Mutating a nanobody against a DUF7878 protein

The target is a DUF7878 domain-containing protein from a Chloroflexota bacterium, possibly one domain of a longer chain: MISIDFRDARIDGRRPTERHEVLLRIVARLVVTDDGTELFAESEFPIVELAQHLWRWLRVGAVNNSGFTYKSMESEQEDLLWFARESDGWSIGSADRKIAAGVRLEEIRTASERFVDRVSVEIPGSLGVPVRDVIVGS

The starting binder is a 113-residue nanobody (VHH): QVQLQESGGGLVQPGGSLRLSCAASGTLIRILLAGWYRQAPGKERELVASIWLGLRTKYAESVEGRFTISRDNVKNTLYLQMNSLKPEDTAMYYCRDEDTDSWGQGTQVTVSS

The predicted pose of the binder on its target:
Amino acid sequence: MISIDFRDARIDGRRPTERHEVLLRIVARLVVTDDGTELFAESEFPIVELAQHLWRWLRVGAVNNSGFTYKSMESEQEDLLWFARESDGWSIGSADRKIAAGVRLEEIRTASERFVDRVSVEIPGSLGVPVRDVIVGS
Amino acid sequence: QVQLQESGGGLVQPGGSLRLSCAASGTLIRILLAGWYRQAPGKERELVASIWLGLRTKYAESVEGRFTISRDNVKNTLYLQMNSLKPEDTAMYYCRDEDTDSWGQGTQVTVSS
Repeated sequence: MISIDFRDARIDGRRPTERHEVLLRIVARLVVTDDGTELFAESEFPIVELAQHLWRWLRVGAVNNSGFTYKSMESEQEDLLWFARESDGWSIGSADRKIAAGVRLEEIRTASERFVDRVSVEIPGSLGVPVRDVIVGS
Repeated sequence: QVQLQESGGGLVQPGGSLRLSCAASGTLIRILLAGWYRQAPGKERELVASIWLGLRTKYAESVEGRFTISRDNVKNTLYLQMNSLKPEDTAMYYCRDEDTDSWGQGTQVTVSS
């Protein structure tokens, strides 16, 4: 079963107080596993911004069988995480690297929901800007 | 915009039960962060129950143990099961999609002998 998880979350620099700071300055080691086997890991990953992008995809994209792409607003050069619909299932990747193939959409949706929930609960908000409000923001 | 429609309100005796429904019509936007609110005459609107991703629920103290919020993924419908109803539960009940700050028109619940 696919899992999207994180380890060693930290604030990069001064404690954030503004929405854009919360999105970008809480970083962690992002880890994708299949039944505990690590398929992908990336350090310094902006997990709150990823959670916001996954939230939007869970609201609309997943229902419409649309793909997902996450490109950080501080990095214009590559898709840091993506899901793509293919002829024999779904694929998960980062930039040009395919991390997993033949995955069921339900597995990716469940992993995404658990990730968004975990970020919203475990990552403490900064003064004046709770993390869940940043994730859900329109 | 999400368009929401409540149903299931009515007149019921104390101790009775009702199930409220909130359907999102004409849209492919899923209700993932949502709640039920109520407003009695002369009182402020208050949160009754909320749900987050279908994973976490919260309840007002006055309804905990009696009311249950739930969501049907397939129908994209939010529910409030209301048991052991009391006269103080009499109010107009509204559902709200918190992400878009969209409200339904409300459904009246009246609990009286």

The site is helical and includes target residues W55, L58, R59, V60, V63 and N64, the stretch from R109 to V121, and R132 and V136. It mixes hydrophobic side chains with charges of both signs. All structures and binding effects described here are computed, and none is measured. Residues are numbered sequentially along each chain, without an antibody numbering scheme. Each variant is compared with the parent sequence, meaning the best design up to that point, beginning with the starting binder.

Variant 1. True or false: relative to the parent sequence, I29L with L32G would favor binding to the target. Prediction: false; it would strongly disfavor binding. In the binder's CDR1, I29 only grazes target R59 and V60, whereas L32 rests against target W55, L58 and R59. The variant has no reliable modelled pose, so its new contacts are unknown. Glycine removes the side chain that covers this patch, a plausible cause, although the two mutations cannot be separated.

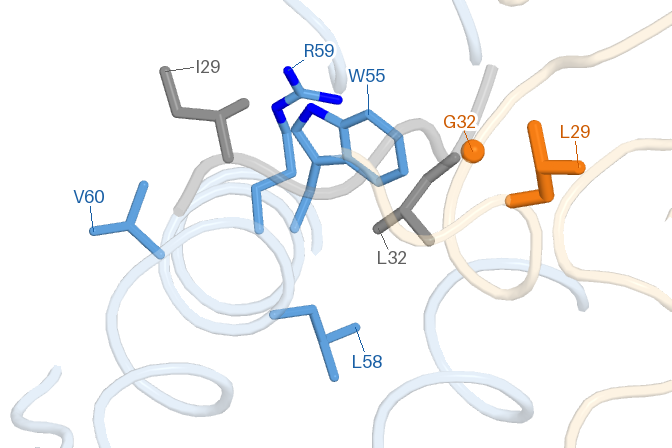
L32G and I29L near target W55, L58, R59 and V60, with old side chains in gray, new ones in orange and target residues in blue. These views use one predicted model apiece and draw its polar contacts as dashes; the discussion ignores those that don't recur across predictions.

Variant 2. True or false: the D97P variant would outperform the parent sequence in binding the target. Prediction: false, it would underperform. Binder D97, in CDR3, forms a salt bridge with target R59. Proline has no charge to offer the arginine and also restricts the backbone. Either could contribute, and the model finds no convincing placement for this variant.

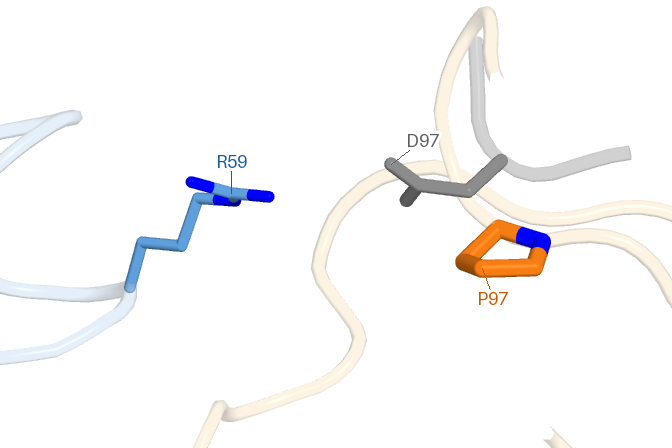
D97P beside target R59.

Variant 3. Can I order D97G with D99F without worrying about losing binding? Prediction: no, binding likely drops. Both CDR3 aspartates pair with target R59, and binder D99 also hydrogen-bonds to target W55 and lies against W55, R59 and V136. Phenylalanine could in principle cover hydrophobic surface, but neither new residue can form a salt bridge. The pose is uncertain, and the loss of negative charge is a likely explanation for the pair's result.

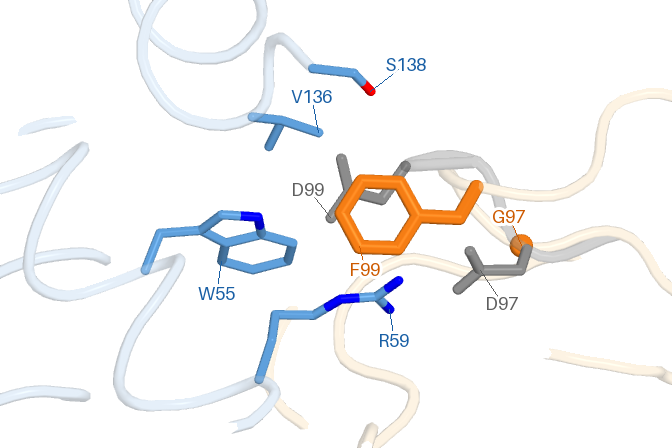
D99F and D97G laid onto the parent's pose, with target W55, R59, V136 and S138.

Variant 4. True or false: relative to the parent sequence, D97N would favor binding. Prediction: false; it would disfavor binding. Asparagine keeps nearly the size and shape of aspartate and can still hydrogen-bond, but it is neutral. No dependable pose emerges. Together with D97P, this suggests that the charge facing target R59 is what matters at binder position 97.

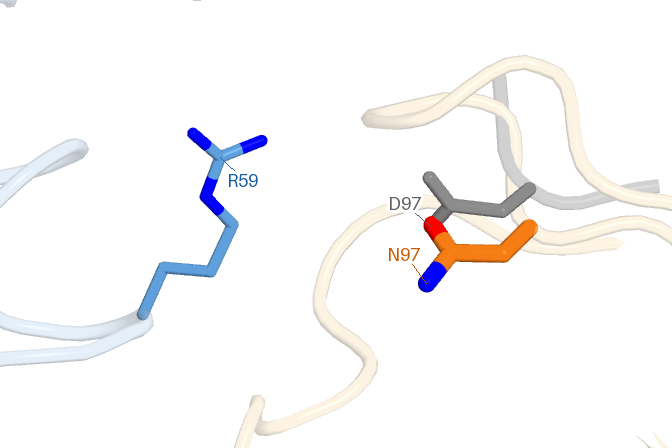
D97N beside target R59.

Variant 5. True or false: the L32D variant would outperform the parent sequence. Prediction: false, it would underperform. Binder L32 gives target W55, L58 and R59 a nonpolar surface to lie against. An aspartate might seem a natural partner for R59, but it is shorter and costly to strip of water next to tryptophan and leucine. That mismatch is an inference, since the variant's placement is unresolved.

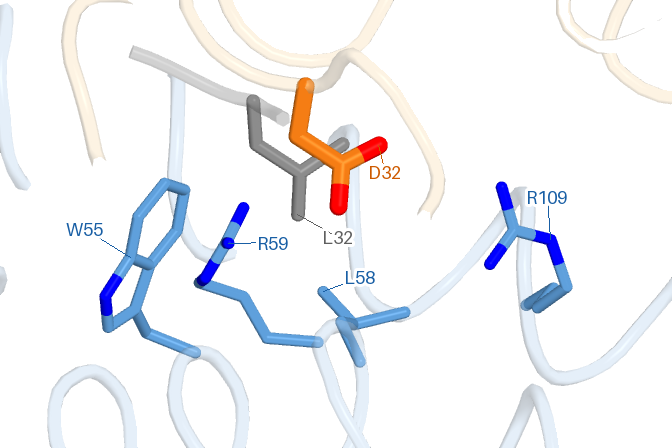
L32D with target W55, L58, R59 and R109.

Variant 6. Can I order D99H without worrying about losing binding? Prediction: no, binding likely drops. Binder D99 combines a hydrogen bond to target W55 with a salt bridge to R59. Histidine can hydrogen-bond, but it is bulkier and mostly neutral. The model cannot place the variant with confidence, yet the outcome suggests that this CDR3 position also prefers a small acidic side chain.

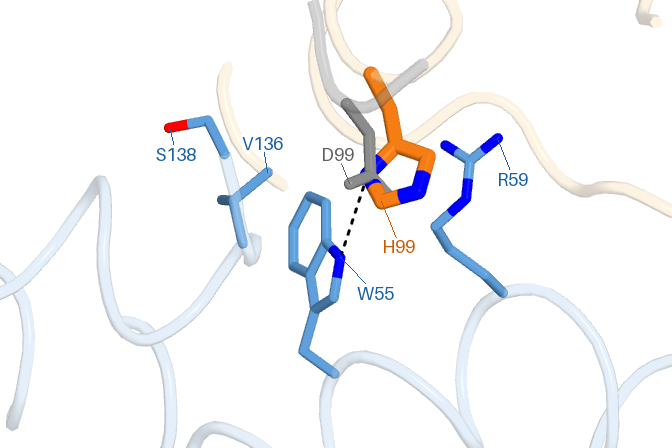
D99H with target W55, R59, V136 and S138.

Variant 7. True or false: relative to the parent sequence, L55F would favor binding. Prediction: false; binding would be about the same. Binder L55, in CDR2, leans on target D117, and phenylalanine does likewise. The larger ring finds no new partner, which may be why it brings no gain. The parent sequence keeps leucine.

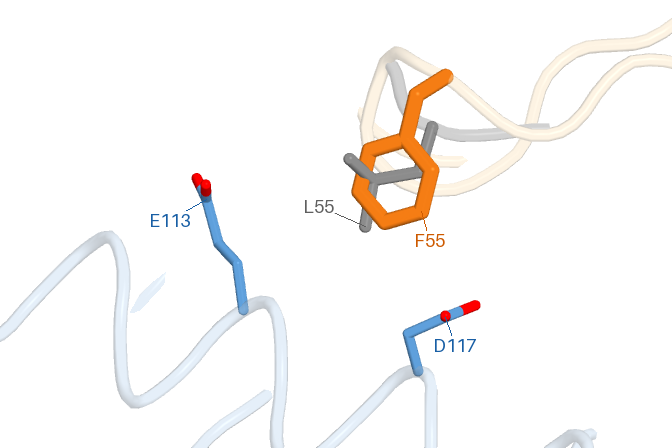
Binder L55F with target E113 and D117.

Variant 8. True or false: the L32Y variant would outperform the parent sequence. Prediction: false, the two would roughly tie. Tyrosine retains the leucine's contacts with target W55, L58 and R59, and also reaches E113, forming a hydrogen bond. Elsewhere, binder L33 loses contact with target W55, while binder D99 loses its hydrogen bond to W55 and its contact with V136. The gains and losses may cancel. Position 32 appears to tolerate a large aromatic residue, but leucine stays.

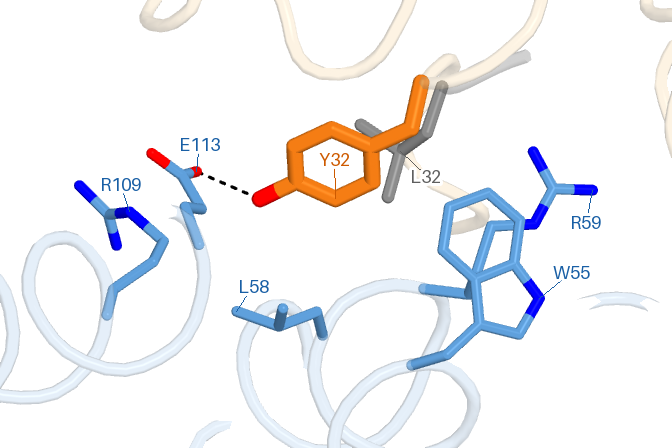
L32Y with target W55, L58, R59, R109 and E113.

Variant 9. Can I order L55D with D97S without worrying about losing binding? Prediction: no, binding likely drops. The first mutation puts a negative charge where binder L55 touches the acidic target D117, and the second removes the charge that binder D97 presents to target R59. No trustworthy pose results. Repulsion is possible, but other replacements of D97 are unfavorable by themselves, so the effect of L55D remains unknown.

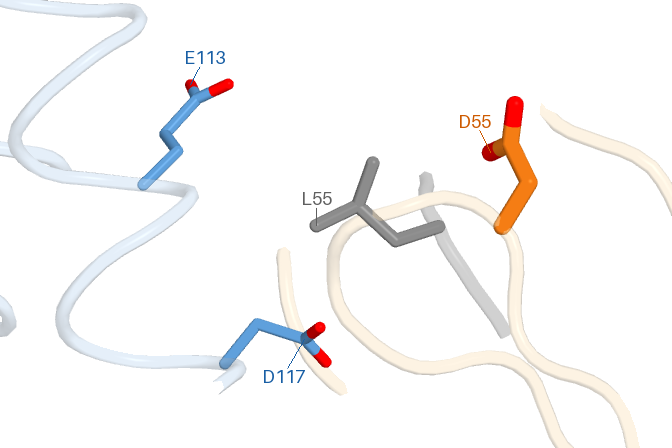
Binder L55D with target E113 and D117.

Variant 10. True or false: relative to the parent sequence, L33M would favor binding. Prediction: true. Binder L33, in CDR1, sits against target W55 and V136, whereas methionine only brushes them in this model. A flexible, unbranched hydrophobic side chain may be easier to accommodate here, but the contacts do not explain the improvement. L33M joins the parent sequence.

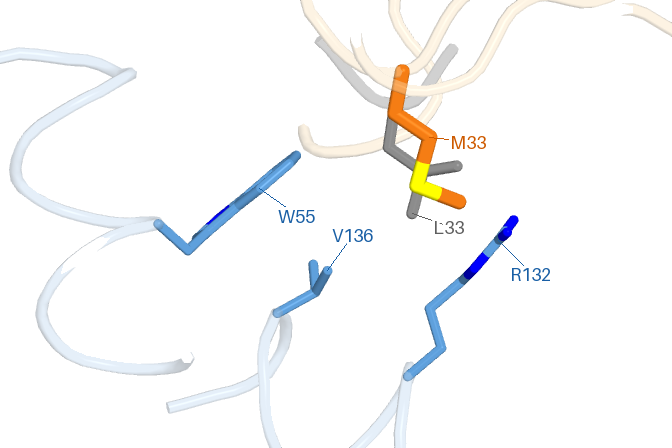
L33M with target W55, R132 and V136.

Variant 11. True or false: the variant with L32D and W52D would outperform the parent sequence. Prediction: false, it would underperform by a wide margin. In the starting model, binder W52 in CDR2 spreads across target W55, V116, S120, R132 and V136 and hydrogen-bonds to D117 and S120. Aspartate cannot cover that surface and would bring a like charge near D117. L32D, already unfavorable alone, also removes the leucine against target W55, L58 and R59. The pose is unresolved, and the combined loss of hydrophobic cover is a likely cause.

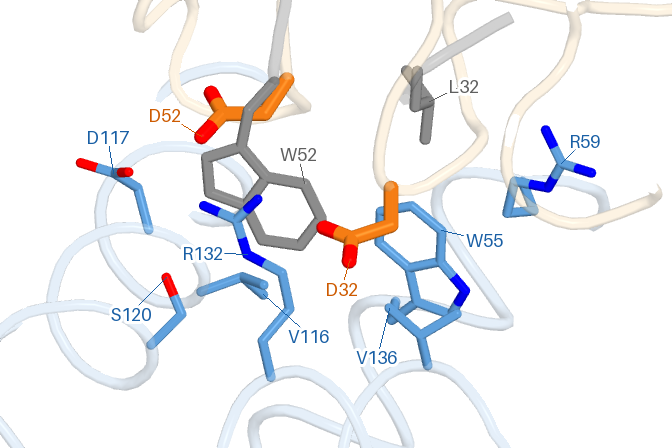
W52D and L32D laid onto the parent's pose, with target W55, R59, V116, D117, S120, R132 and V136.

Variant 12. Can I order R30T with D97K without worrying about losing binding? Prediction: no, binding likely drops sharply. Binder R30, in CDR1, hydrogen-bonds to the backbone of target L58 and, through its own backbone, to R59. It also touches V63 and pairs with E113, while lying near the positive R109. Threonine could not reach as far, and D97K turns attraction to target R59 into probable repulsion. With no reliable pose and two mutations together, the result says little about R30T alone.

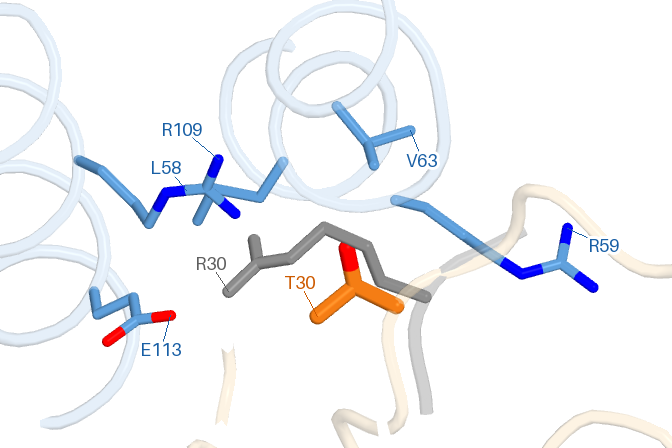
R30T with target L58, R59, V63, R109 and E113.

Variant 13. True or false: relative to the parent sequence, W52D with R56H would favor binding. Prediction: false; it would strongly disfavor binding. Binder R56, in CDR2, lies along target D117 and V121 and forms a salt bridge with D117. Histidine largely gives up that positive charge, while W52D trades a broad ring for an acid near the same target aspartate. The model settles on no credible arrangement. Both variants containing W52D fare very poorly, which casts suspicion on it without isolating it.

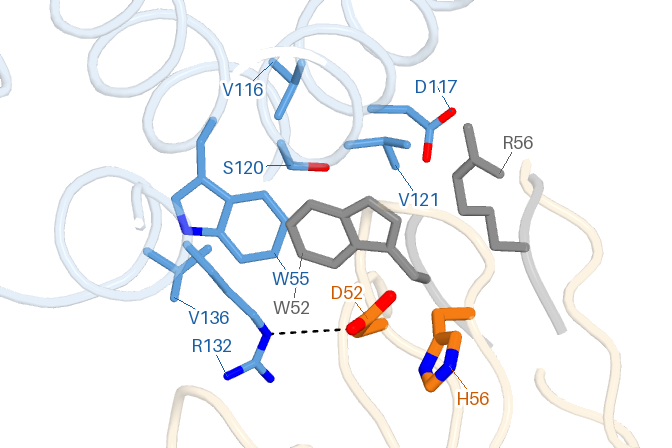
W52D and R56H with target W55, V116, D117, S120, V121, R132 and V136.

Variant 14. True or false: the R30N variant would outperform the parent sequence. Prediction: true, it would outperform it. Asparagine preserves the hydrogen bonds to target L58 and R59 and now nestles against R59. It gives up the V63 contact and the E113 salt bridge, but no longer holds a positive charge near target R109. Binder I29 also settles against target V60. A closer CDR1 fit may explain the gain; relief of repulsion is less certain, because binder framework residue R71 now approaches R109. R30N is carried forward.

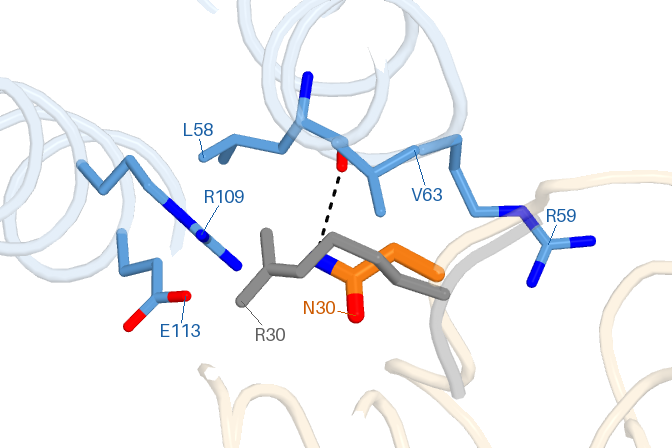
R30N with target L58, R59, V63, R109 and E113.

Variant 15. Can I order W52Y with T100D without worrying about losing binding? Prediction: yes, binding should improve. In the current parent, binder W52 contacts target W55, V116, R132 and V136 and hydrogen-bonds to D117. Tyrosine covers W55, S120 and R132 and hydrogen-bonds to S120 instead. In CDR3, T100 scarcely reaches target R59, whereas D100 forms a salt bridge with it. Binder N30 loses a backbone hydrogen bond to R59, and D99 loses contact with V136. Keeping an aromatic ring while adding an acid near R59 plausibly outweighs these losses, though neither mutation can be credited alone. Both are carried forward.

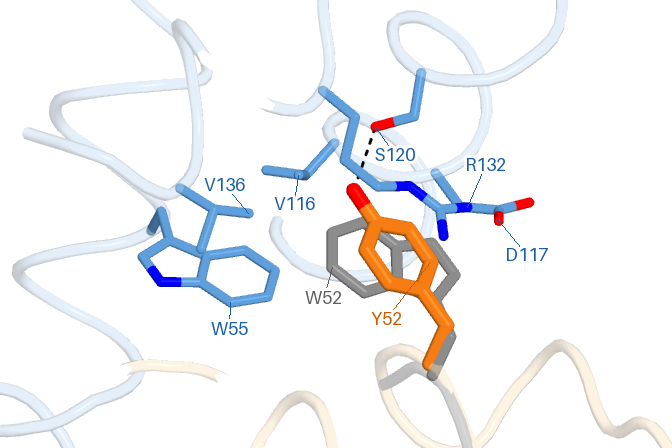
W52Y with target W55, V116, D117, S120, R132 and V136.

The best design overall carries R30N, L33M, W52Y and T100D: QVQLQESGGGLVQPGGSLRLSCAASGTLINILMAGWYRQAPGKERELVASIYLGLRTKYAESVEGRFTISRDNVKNTLYLQMNSLKPEDTAMYYCRDEDDDSWGQGTQVTVSS

It is predicted to bind far better than the starting nanobody, with moderate confidence in the modelled interface. In this model, binder M33 rests against target W55 and V136, and L28 against V63 and N64. The framework takes part too, with R71 forming a salt bridge to target E113.

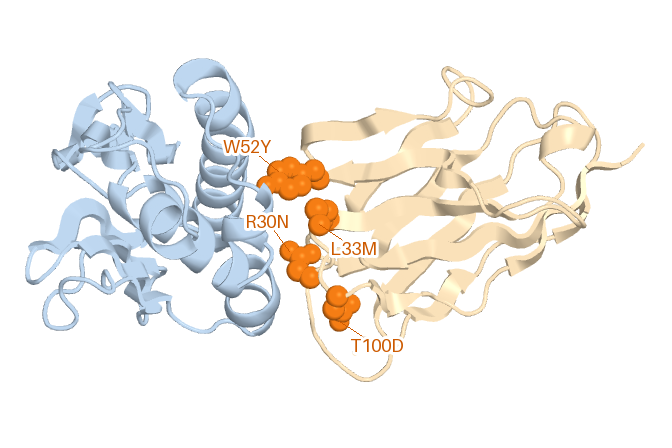
The final complex, with the target in pale blue, the binder in pale orange and side chains that differ from the start as orange spheres.

The predictions favor a binder that surrounds target R59 with acidic side chains and covers target W55 with hydrophobic ones. For R59, that means aspartate at binder positions 97 and 99, and probably at 100. For W55 and its neighbors, it means leucine or tyrosine at 32, methionine in preference to leucine at 33, and an aromatic residue at 52, alongside L53. Position 30 does better with asparagine than arginine, keeping hydrogen bonds to the target backbone at L58 and R59. Facing target D117, position 55 accepts leucine or phenylalanine, and R56 supplies a complementary charge, although its contribution is not isolated. The predictions argue against neutralizing D97 or D99 and against aspartate at 32. On the weaker evidence of paired mutations, they also discourage glycine at 32, aspartate at 52 and lysine at 97.